# A helical minibinder against RegX3

The starting design was a minibinder of 63 residues that laid two helices across a largely helical surface of the sensory transduction protein RegX3.

Target sequence: MRILIVEDDERVGAALEAFLARSGYATVRATDGAAALDLLGVDTEVVLLDLGLPDVDGIDLCRRIRGRSDVPIVIVTARNQVTERIKGLRAGADDFVVKPYDVHELLARIEAVTRRSRPMRAESEARVLLDDGEVQIDLVARQVLVGGGLIDLTRKEFDIVAVLARYPGVAVPKERLIREVWNTDWRGFGHSLEVHVGAIRKKTGERRLIETVRGVGYRLAGS

Starting binder sequence: MSSSEKLFKALKRINNFQERIEKYFREKEETGEKDEELDLKFAERLDELNDELDERFFEVFSQ

Predicted starting complex, target first:
Amino acid sequence: MRILIVEDDERVGAALEAFLARSGYATVRATDGAAALDLLGVDTEVVLLDLGLPDVDGIDLCRRIRGRSDVPIVIVTARNQVTERIKGLRAGADDFVVKPYDVHELLARIEAVTRRSRPMRAESEARVLLDDGEVQIDLVARQVLVGGGLIDLTRKEFDIVAVLARYPGVAVPKERLIREVWNTDWRGFGHSLEVHVGAIRKKTGERRLIETVRGVGYRLAGS
Amino acid sequence: MSSSEKLFKALKRINNFQERIEKYFREKEETGEKDEELDLKFAERLDELNDELDERFFEVFSQ
């Protein structure tokens, strides 16, 4: 299964291919609408469609793709007017990303339409309380308090805790943590993850913030 | 150097380091040696390279 990238800019196209490959996706790139229709196949997992194509109107292309396939379509474009977004959605697009964008936002939207992401939490609290309030995780301030004392976590250590806090009661696989913290499928980050979890545990002392679920991954303790 | 050239240099740098960190942890498992300070140093360096890579991607996608 692969991502069909429809993008005529060589530098942007090459960067998208590199980013998505690092994120565990196979890709193929079309530089115009005719190539996009030729490359669209049963093995296409999602289409990333830039509307600024040289040969056809991108909205018309979106409509043509939808006419041939139920494949998820994410429009990526500099066109941010409400009318253009409505046209894209009516033509069959599943989501819309406006340039300039954070690559993490793009990845999250791809995951949402391809069933690779976990269900999103409903509008969640900015703070997560554990162990009868003895542990407080403040997602906005990016702070962890244990017994009222601030724990000095590095940025990456907090990122790990934050991912676990989004899935309370769930053992999060190591591969998922790596994907969400480092945006990669590369298993070599498994060692880095273990090292950081060890550092978090050392900093939280007798209060076990993170449980190891053998053969699965990690979970917030008391969640 | 263009943003694209910087991006692909950053990709090469992190890929090379990924091989080194895999070798390090493999050898550590074989010998049973423990060195928490060096473990953390490798992990932090990989994080730095990954952050640089994310910044290079952002630069390309912001043009």
């Amino acid at each position: 299964m692969r991502i069909l990238i429809v993008e005529d800019d060589e530098r942007v196209g090459a960067a998208l291919e590199a980013f998505l490959a690092r994120s565990g996706y196979a890709t193929v790139r079309a530089t115009d609408g005719a190539a996009a229709l030729d490359l669209l196949g049963v093995d296409t997992e999602v289409v990333l469609l830039d509307l600024g194509l040289p040969d056809v109107d991108g909205i018309d292309l979106c409509r043509r793709i939808r006419g041939r396939s139920d494949v998820p379509i994410v429009i990526v474009t500099a066109r941010n007017q409400v009318t253009e977004r409505i046209k894209g959605l009516r033509a069959g697009a599943d989501d819309f990303v406006v340039k300039p964008y954070d690559v993490h936002e793009l990845l999250a939207r791809i995951e949402a339409v391809t069933r690779r992401s976990r269900p999103m939490r409903a509008e969640s609290e900015a703070r997560v309380l554990l162990d009868d309030g003895e542990v407080q995780i403040d997602l906005v301030a990016r702070q962890v308090l244990v017994g009222g004392g601030l724990i000095d976590l590095t940025r990456k250590e907090f990122d790990i805790v934050a991912v676990l806090a989004r899935y309370p009661g769930v053992a999060v696989p190591k591969e998922r943590l790596i994907r969400e913290v480092w945006n990669t499928d590369w298993r070599g980050f498994g060692h880095s993850l273990e090292v950081h979890v060890g550092a978090i545990r050392k900093k939280t002392g007798e209060r076990r913030l993170i449980e190891t679920v053998r053969g699965v991954g990690y979970r917030l303790a008391g969640s | 150097m263009s943003s694209s050239e910087k991006l692909f240099k950053a990709l090469k740098r992190i890929n090379n380091f990924q091989e080194r960190i895999e070798k390090y942890f493999r050898e550590k498992e074989e010998t049973g040696e423990k060195d928490e300070e060096l473990d953390l140093k490798f992990a932090e360096r990989l994080d730095e390279l990954n952050d640089e890579l994310d910044e290079r991607f952002f630069e390309v996608f912001s043009q």

At one end of the interface, binder L7, F8, F57, V60 and F61 covered a nonpolar patch that included target A15, A18, F19 and V103. Farther along, binder I21, F25, A43 and L46 met the region of target W186, F189, H191 and V195. Between these patches, binder N50 and L53 engaged target R22, while binder E36 and D51 formed salt bridges with target K202 and K156, respectively.

All structures and binding outcomes described here were computed, and none was measured in an experiment. Each step was built on the best design so far, called the incumbent, and compared with it.

## 1. E22Y and F57L

The substitutions E22Y in helix 1 and F57L in helix 2 were together predicted to be tolerated. The tyrosine left target W186 for H191 and G188, hydrogen bonding to the glycine's backbone. The smaller leucine retained target F19 but no longer reached A18 or V103. Elsewhere, binder I14 gained target W186, and binder A43 gained target H196. Gains and losses may have balanced, and the starting design remained the incumbent.

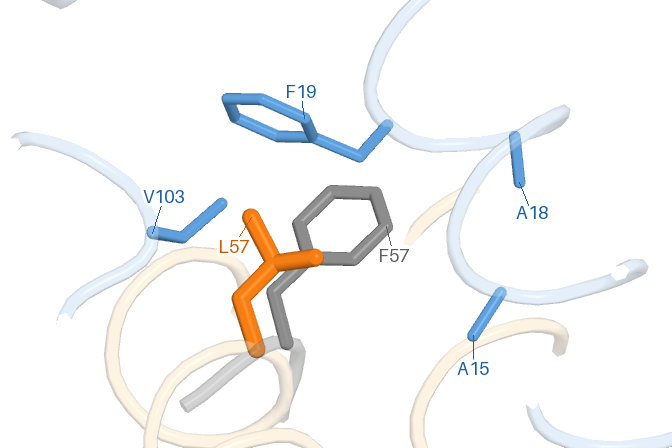
F57L is shown with the old side chain in gray, the new one in orange, and target A15, A18, F19 and V103 in blue. Dashes in these pictures mark polar contacts in a single prediction; the discussion ignores those that don't recur across predictions.

## 2. F57V

With F57V alone, predicted affinity was essentially unchanged. The phenylalanine had rested against target A18, F19 and V103, whereas the short valine made no persistent contact. The ring therefore seemed dispensable, although removing it brought no benefit and the substitution was not kept.

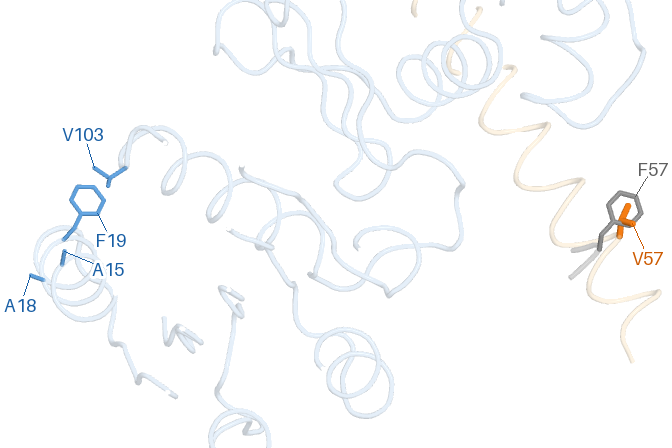
F57V is shown beside target A15, A18, F19 and V103.

## 3. A43L and F57K

Combining A43L and F57K in helix 2 was predicted to be severely damaging. Binder A43 had sat against target S192 and V195, and binder F57 on the patch around target F19, but the variant could not be placed reliably. Leucine may have crowded its site, or lysine may have brought charge onto a nonpolar surface. The step did not separate these possibilities, and both substitutions were dropped.

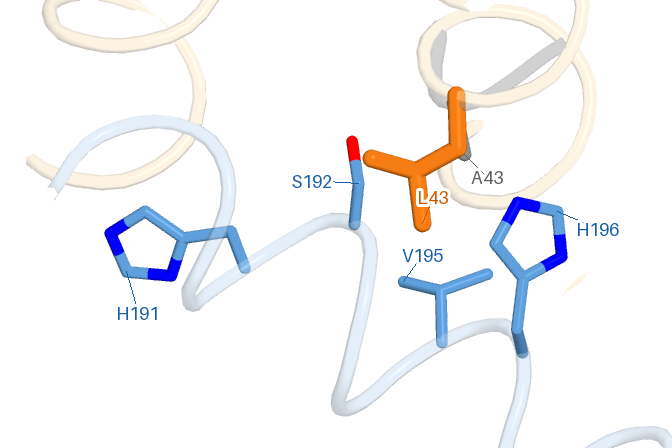
A43L is shown near target H191, S192, V195 and H196, with the variant superimposed on the earlier design's pose.

## 4. F61W

F61W, near the end of helix 2, was expected neither to help nor to hurt. Like phenylalanine, tryptophan contacted target A15, L16, Y101 and V103, though it exchanged V12 for F19. The patch apparently accommodated either aromatic ring, and the incumbent kept F61.

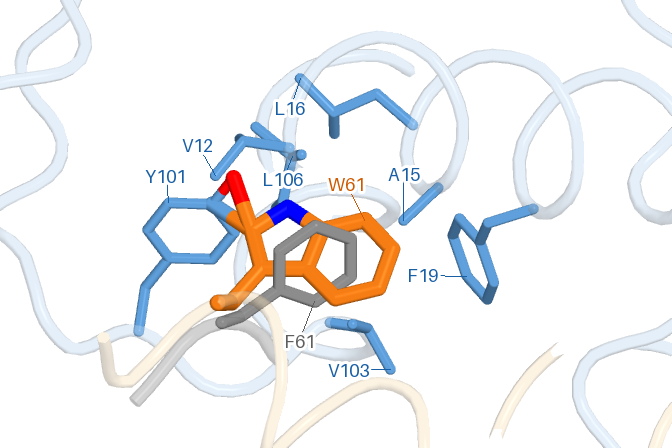
F61W is shown among target V12, A15, L16, F19, Y101 and V103.

## 5. L53E

Predicted affinity fell with L53E in helix 2. Leucine had lain against target R22, and the variant had no dependable binding arrangement. Although glutamate can pair with arginine, an arginine also offers a hydrocarbon stem for packing, and that nonpolar contact may have mattered more here. Leucine stayed.

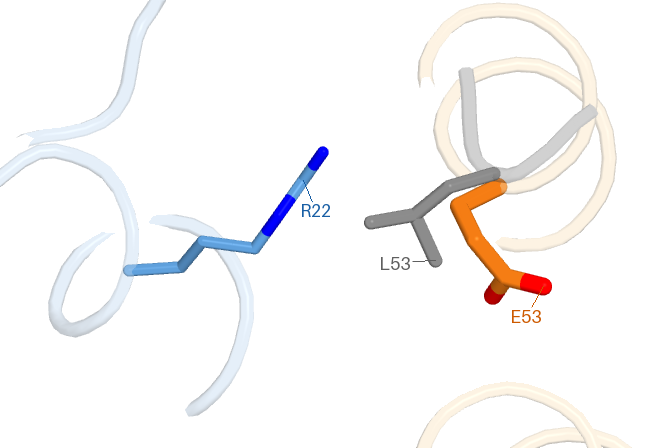
L53E is shown next to target R22.

## 6. L40Y and V60Y

Introducing L40Y and V60Y into helix 2 left predicted affinity about level. Binder Y40 touched target V195 as leucine had. Binder Y60 preserved the contact with target A15 and added packing and a backbone hydrogen bond to V12. In helix 1, binder F8 gained target A15 and binder Q18 hydrogen bonded to target R22, while binder S4 lost target R11. The added contacts yielded no clear advantage, and neither tyrosine was retained.

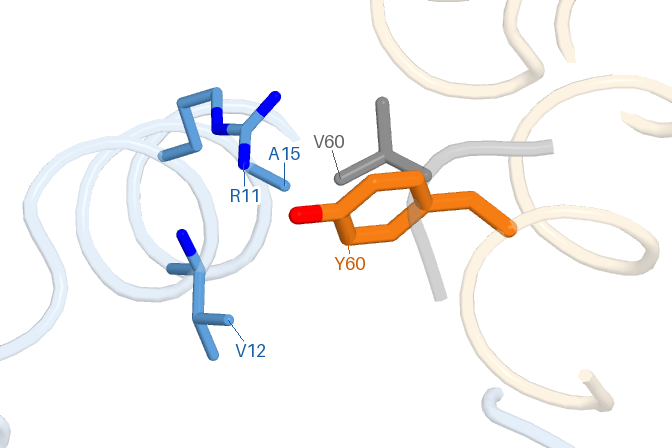
V60Y is shown with target R11, V12 and A15.

## 7. F8R and E22A

F8R and E22A, both in helix 1, were predicted to be tolerated. Binder F8 had covered target A14 and A18, and binder E22 had leaned on target W186, but neither replacement maintained a contact. Those interactions appeared to contribute little, and the incumbent stood.

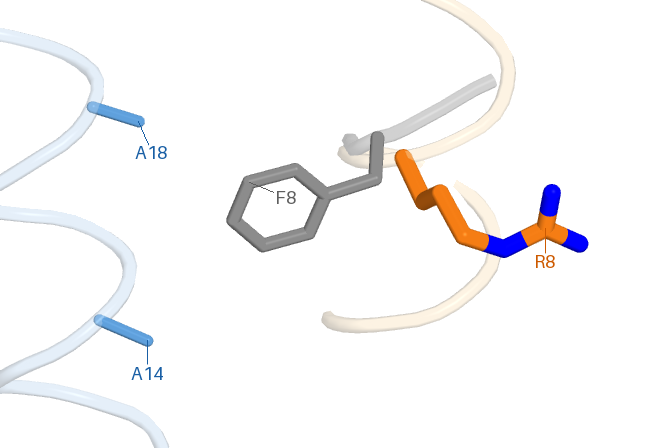
F8R is shown opposite target A14 and A18.

## 8. F25Q

The helix 1 substitution F25Q was predicted to impair binding. The phenylalanine ring had packed against target H191 and V195; with glutamine, the binder's placement became uncertain. A flexible polar amide was plausibly a poor substitute for a broad nonpolar face, and F25 was kept.

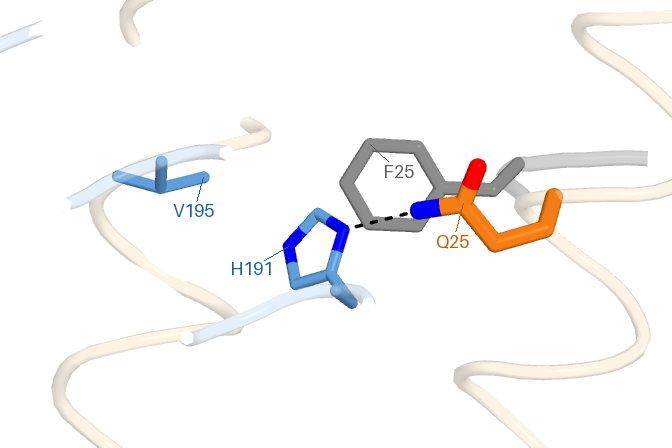
F25Q is shown beside target H191 and V195.

## 9. L46F

L46F, midway along helix 2, was expected to hurt. Leucine had fitted against target W186 and F189, and no convincing arrangement emerged for the variant. Because phenylalanine is also hydrophobic, its larger, flatter shape was the likelier difficulty. The substitution was set aside.

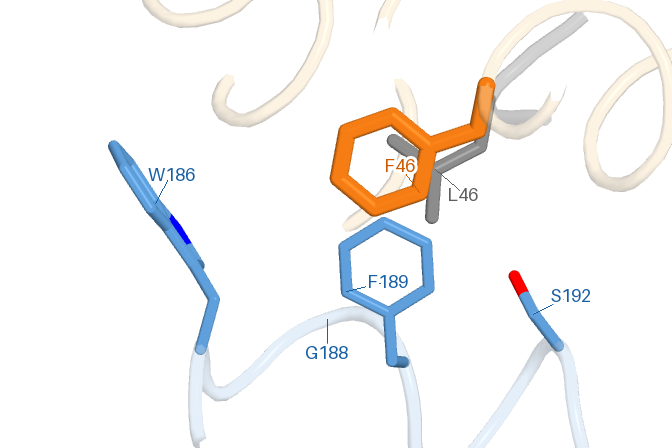
L46F is shown among target W186, G188, F189 and S192.

## 10. D54L and F57W

Together, D54L and F57W in helix 2 were predicted to be roughly neutral. Aspartate had only grazed target H104 and N183, while leucine settled against N183. Tryptophan gave up the phenylalanine's packing and merely brushed target A15. Binder N50 and L53 also lost their interactions with target R22, and binder F8 lost target A14. The contacts did not explain why these losses cost so little. The incumbent was unchanged.

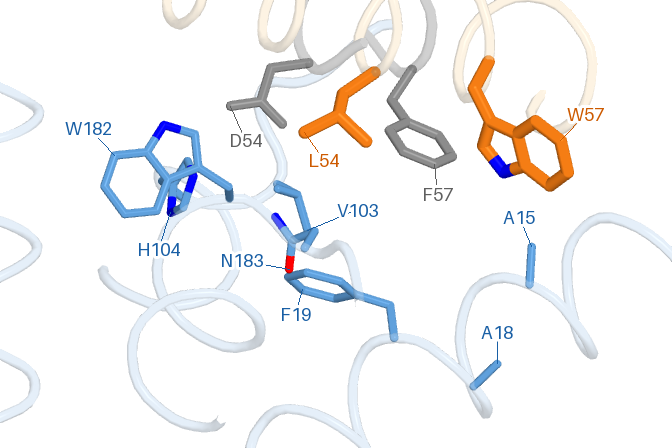
D54L and F57W are shown with target residues including A15, F19, V103, H104 and N183.

## 11. S62N

S62N, at the end of helix 2, was predicted to improve binding. Serine had scarcely reached target P100. The longer asparagine packed against that proline and hydrogen bonded to the backbone of target Y101, an interaction well suited to an amide facing a loop. Binder D54, F57 and V60 also gained target V103, A15 and V12, respectively, suggesting that this end of the helix sat more snugly. The variant became the incumbent.

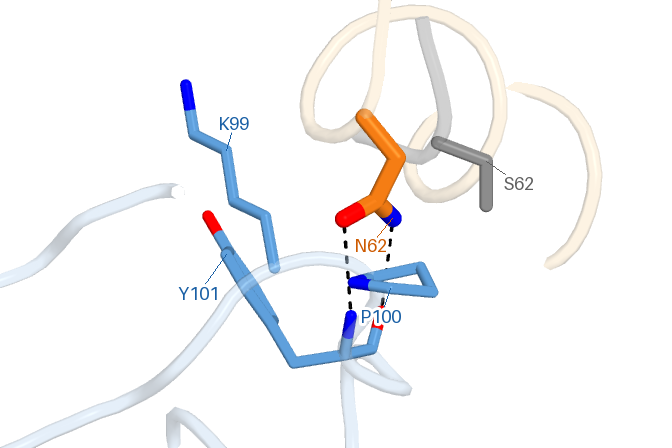
S62N is shown alongside target K99, P100 and Y101.

## 12. N50G

N50G in helix 2 was predicted to be damaging. Asparagine had hydrogen bonded to target R22 and lain against W182 and F189, whereas glycine held no lasting contact. A new hydrogen bond from binder N15 to target R22 apparently did not compensate. Glycine may also have loosened the helix, and N50 was retained.

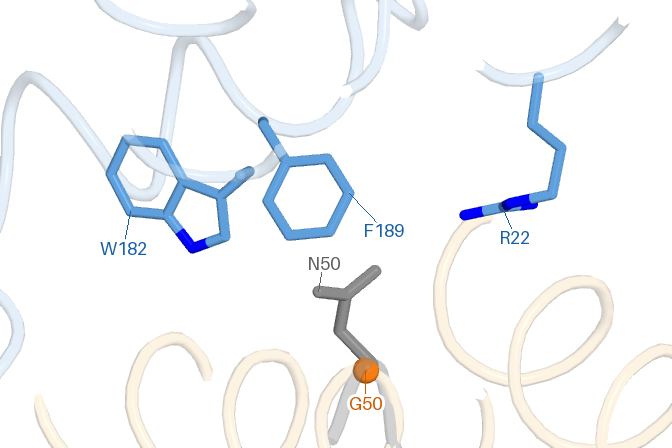
N50G is shown near target R22, W182 and F189.

## 13. I14Y

With I14Y in helix 1, predicted affinity rose. Isoleucine had made only glancing contact with target R22 and W186, while tyrosine extended far enough to pack against F189. The benefit probably came from fuller coverage of that aromatic side chain. I14Y joined S62N in the incumbent.

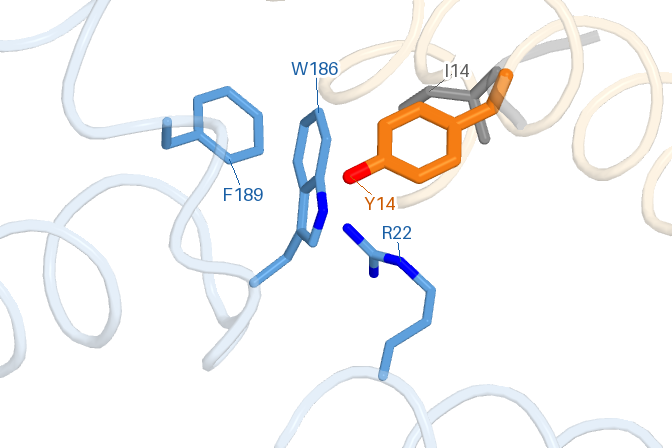
I14Y is shown with target R22, W186 and F189.

## 14. L46Q

Predicted affinity fell when L46Q was made in helix 2. Glutamine kept the contact with target F189 and formed hydrogen bonds to S192 and the backbone of G188, but both it and binder E22 lost target W186. The new bonds may not have repaid the cost of taking an amide out of water. Together with step 9, this suggested that the site favored both the shape and the nonpolar character of leucine, which stayed.

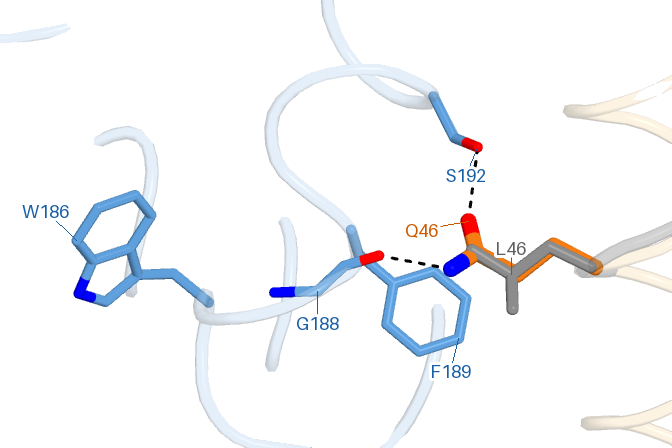
L46Q is shown among target W186, G188, F189 and S192.

## 15. I21F and A43V

Pairing I21F in helix 1 with A43V in helix 2 was predicted to be advantageous. In the incumbent, binder I21 only skimmed target W186 and S192; phenylalanine packed against W186 and H191. Valine kept alanine's contacts with target S192 and V195 and added H196. Elsewhere, binder D54 hydrogen bonded to target N183 and binder F8 gained target A18, although binder F25, D39 and L40 lost their packing on target V195.

The larger side chains may have filled this region better, but neither could be credited alone. Position 43 evidently had room for more than alanine, whatever had happened in step 3. Both substitutions were carried forward.

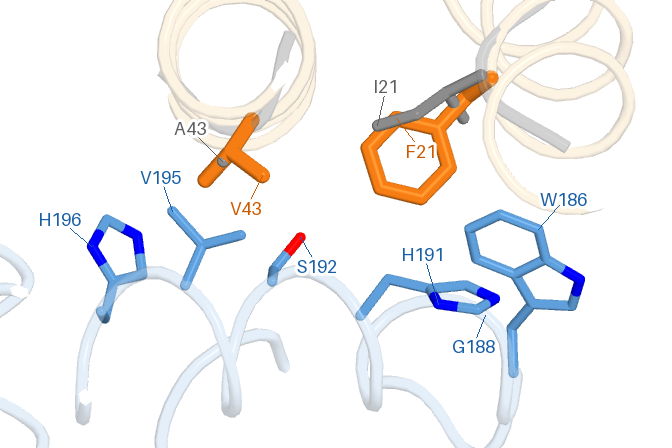
I21F and A43V are shown with target W186, G188, H191, S192, V195 and H196.

## 16. L40I

L40I in helix 2 made no appreciable difference to predicted affinity. Leucine by then lay at the fringe of target V195, and isoleucine was similarly marginal. Moving a branch point presumably mattered little with so slight a contact, and the incumbent kept L40.

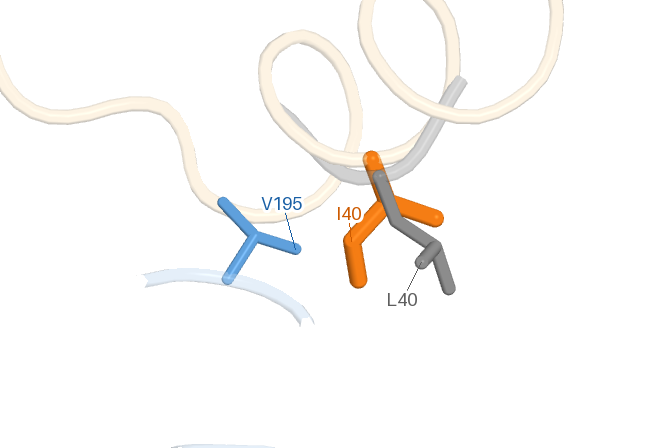
L40I is shown near target V195.

## 17. F58S

The helix 2 substitution F58S was predicted to be tolerated. Phenylalanine had rested on target Y101, whereas serine touched D102 and hydrogen bonded to the backbone of V103. Binder D54 gained a salt bridge to target R22, and binder F61 and Q63 reached target L106 and V12, respectively. Meanwhile, binder S4 and F8 lost their hold on target R11, A14 and A18. The exchange seemed about even, and serine was not adopted.

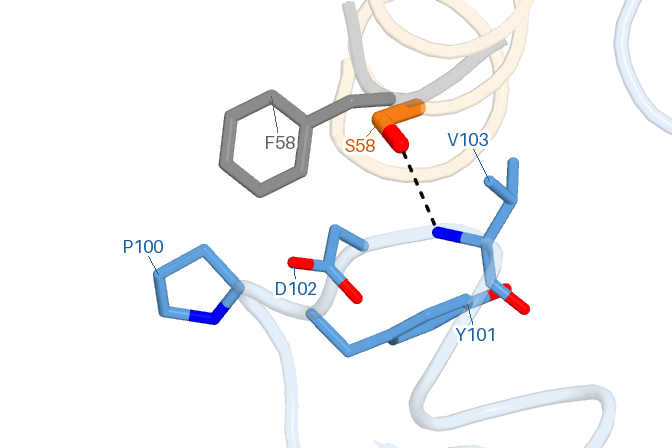
F58S is shown beside target P100, Y101, D102 and V103.

## The final design

The best design overall was the incumbent from step 15, carrying I14Y, I21F, A43V and S62N. Its predicted binding was far better than that of the starting design, and its interface was modelled with confidence.

Final binder sequence: MSSSEKLFKALKRYNNFQERFEKYFREKEETGEKDEELDLKFVERLDELNDELDERFFEVFNQ

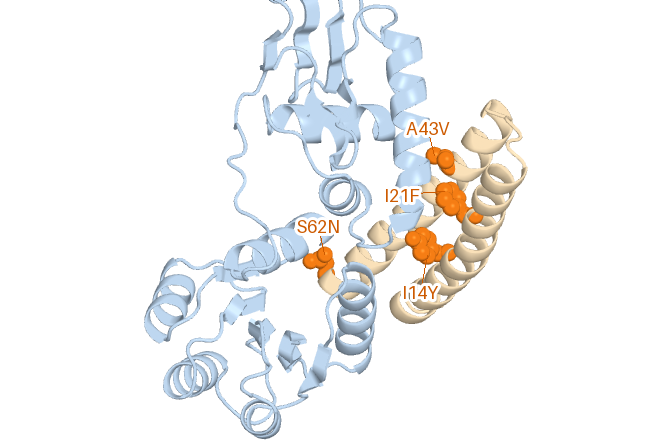
The final complex is shown with the target in pale blue, the binder in pale orange, and the side chains changed from the start as orange spheres.

## What RegX3 favored in a binder

The predictions favored well-fitted nonpolar packing around target W186, F189 and H191. This meant leucine at binder position 46, aromatic rings at 14 and 25, and phenylalanine at 21 together with valine at 43. Beside target R22, they favored a nonpolar side chain at binder position 53 and a hydrogen-bonding asparagine at 50. Another asparagine, at binder position 62, suited the target loop at P100 and Y101. Acidic binder residues E36, D47 and D51 supplied salt bridges or hydrogen bonds, but their importance was never tested.

The predictions argued against glutamine at binder position 25, glutamine or phenylalanine at 46, glycine at 50, glutamate at 53 and, most strongly, the combination of A43L with F57K. Binder positions 8, 22, 40, 54, 58, 60 and 61 accepted the replacements tried, some only tested in pairs, and position 57 accepted other hydrophobic side chains. Extra contacts alone did not ensure a gain. Predicted affinity rose in steps that extended a side chain from the edge of contact onto the target's W186 and F189 region or its P100 loop, with binder L46, N50 and L53 left in place.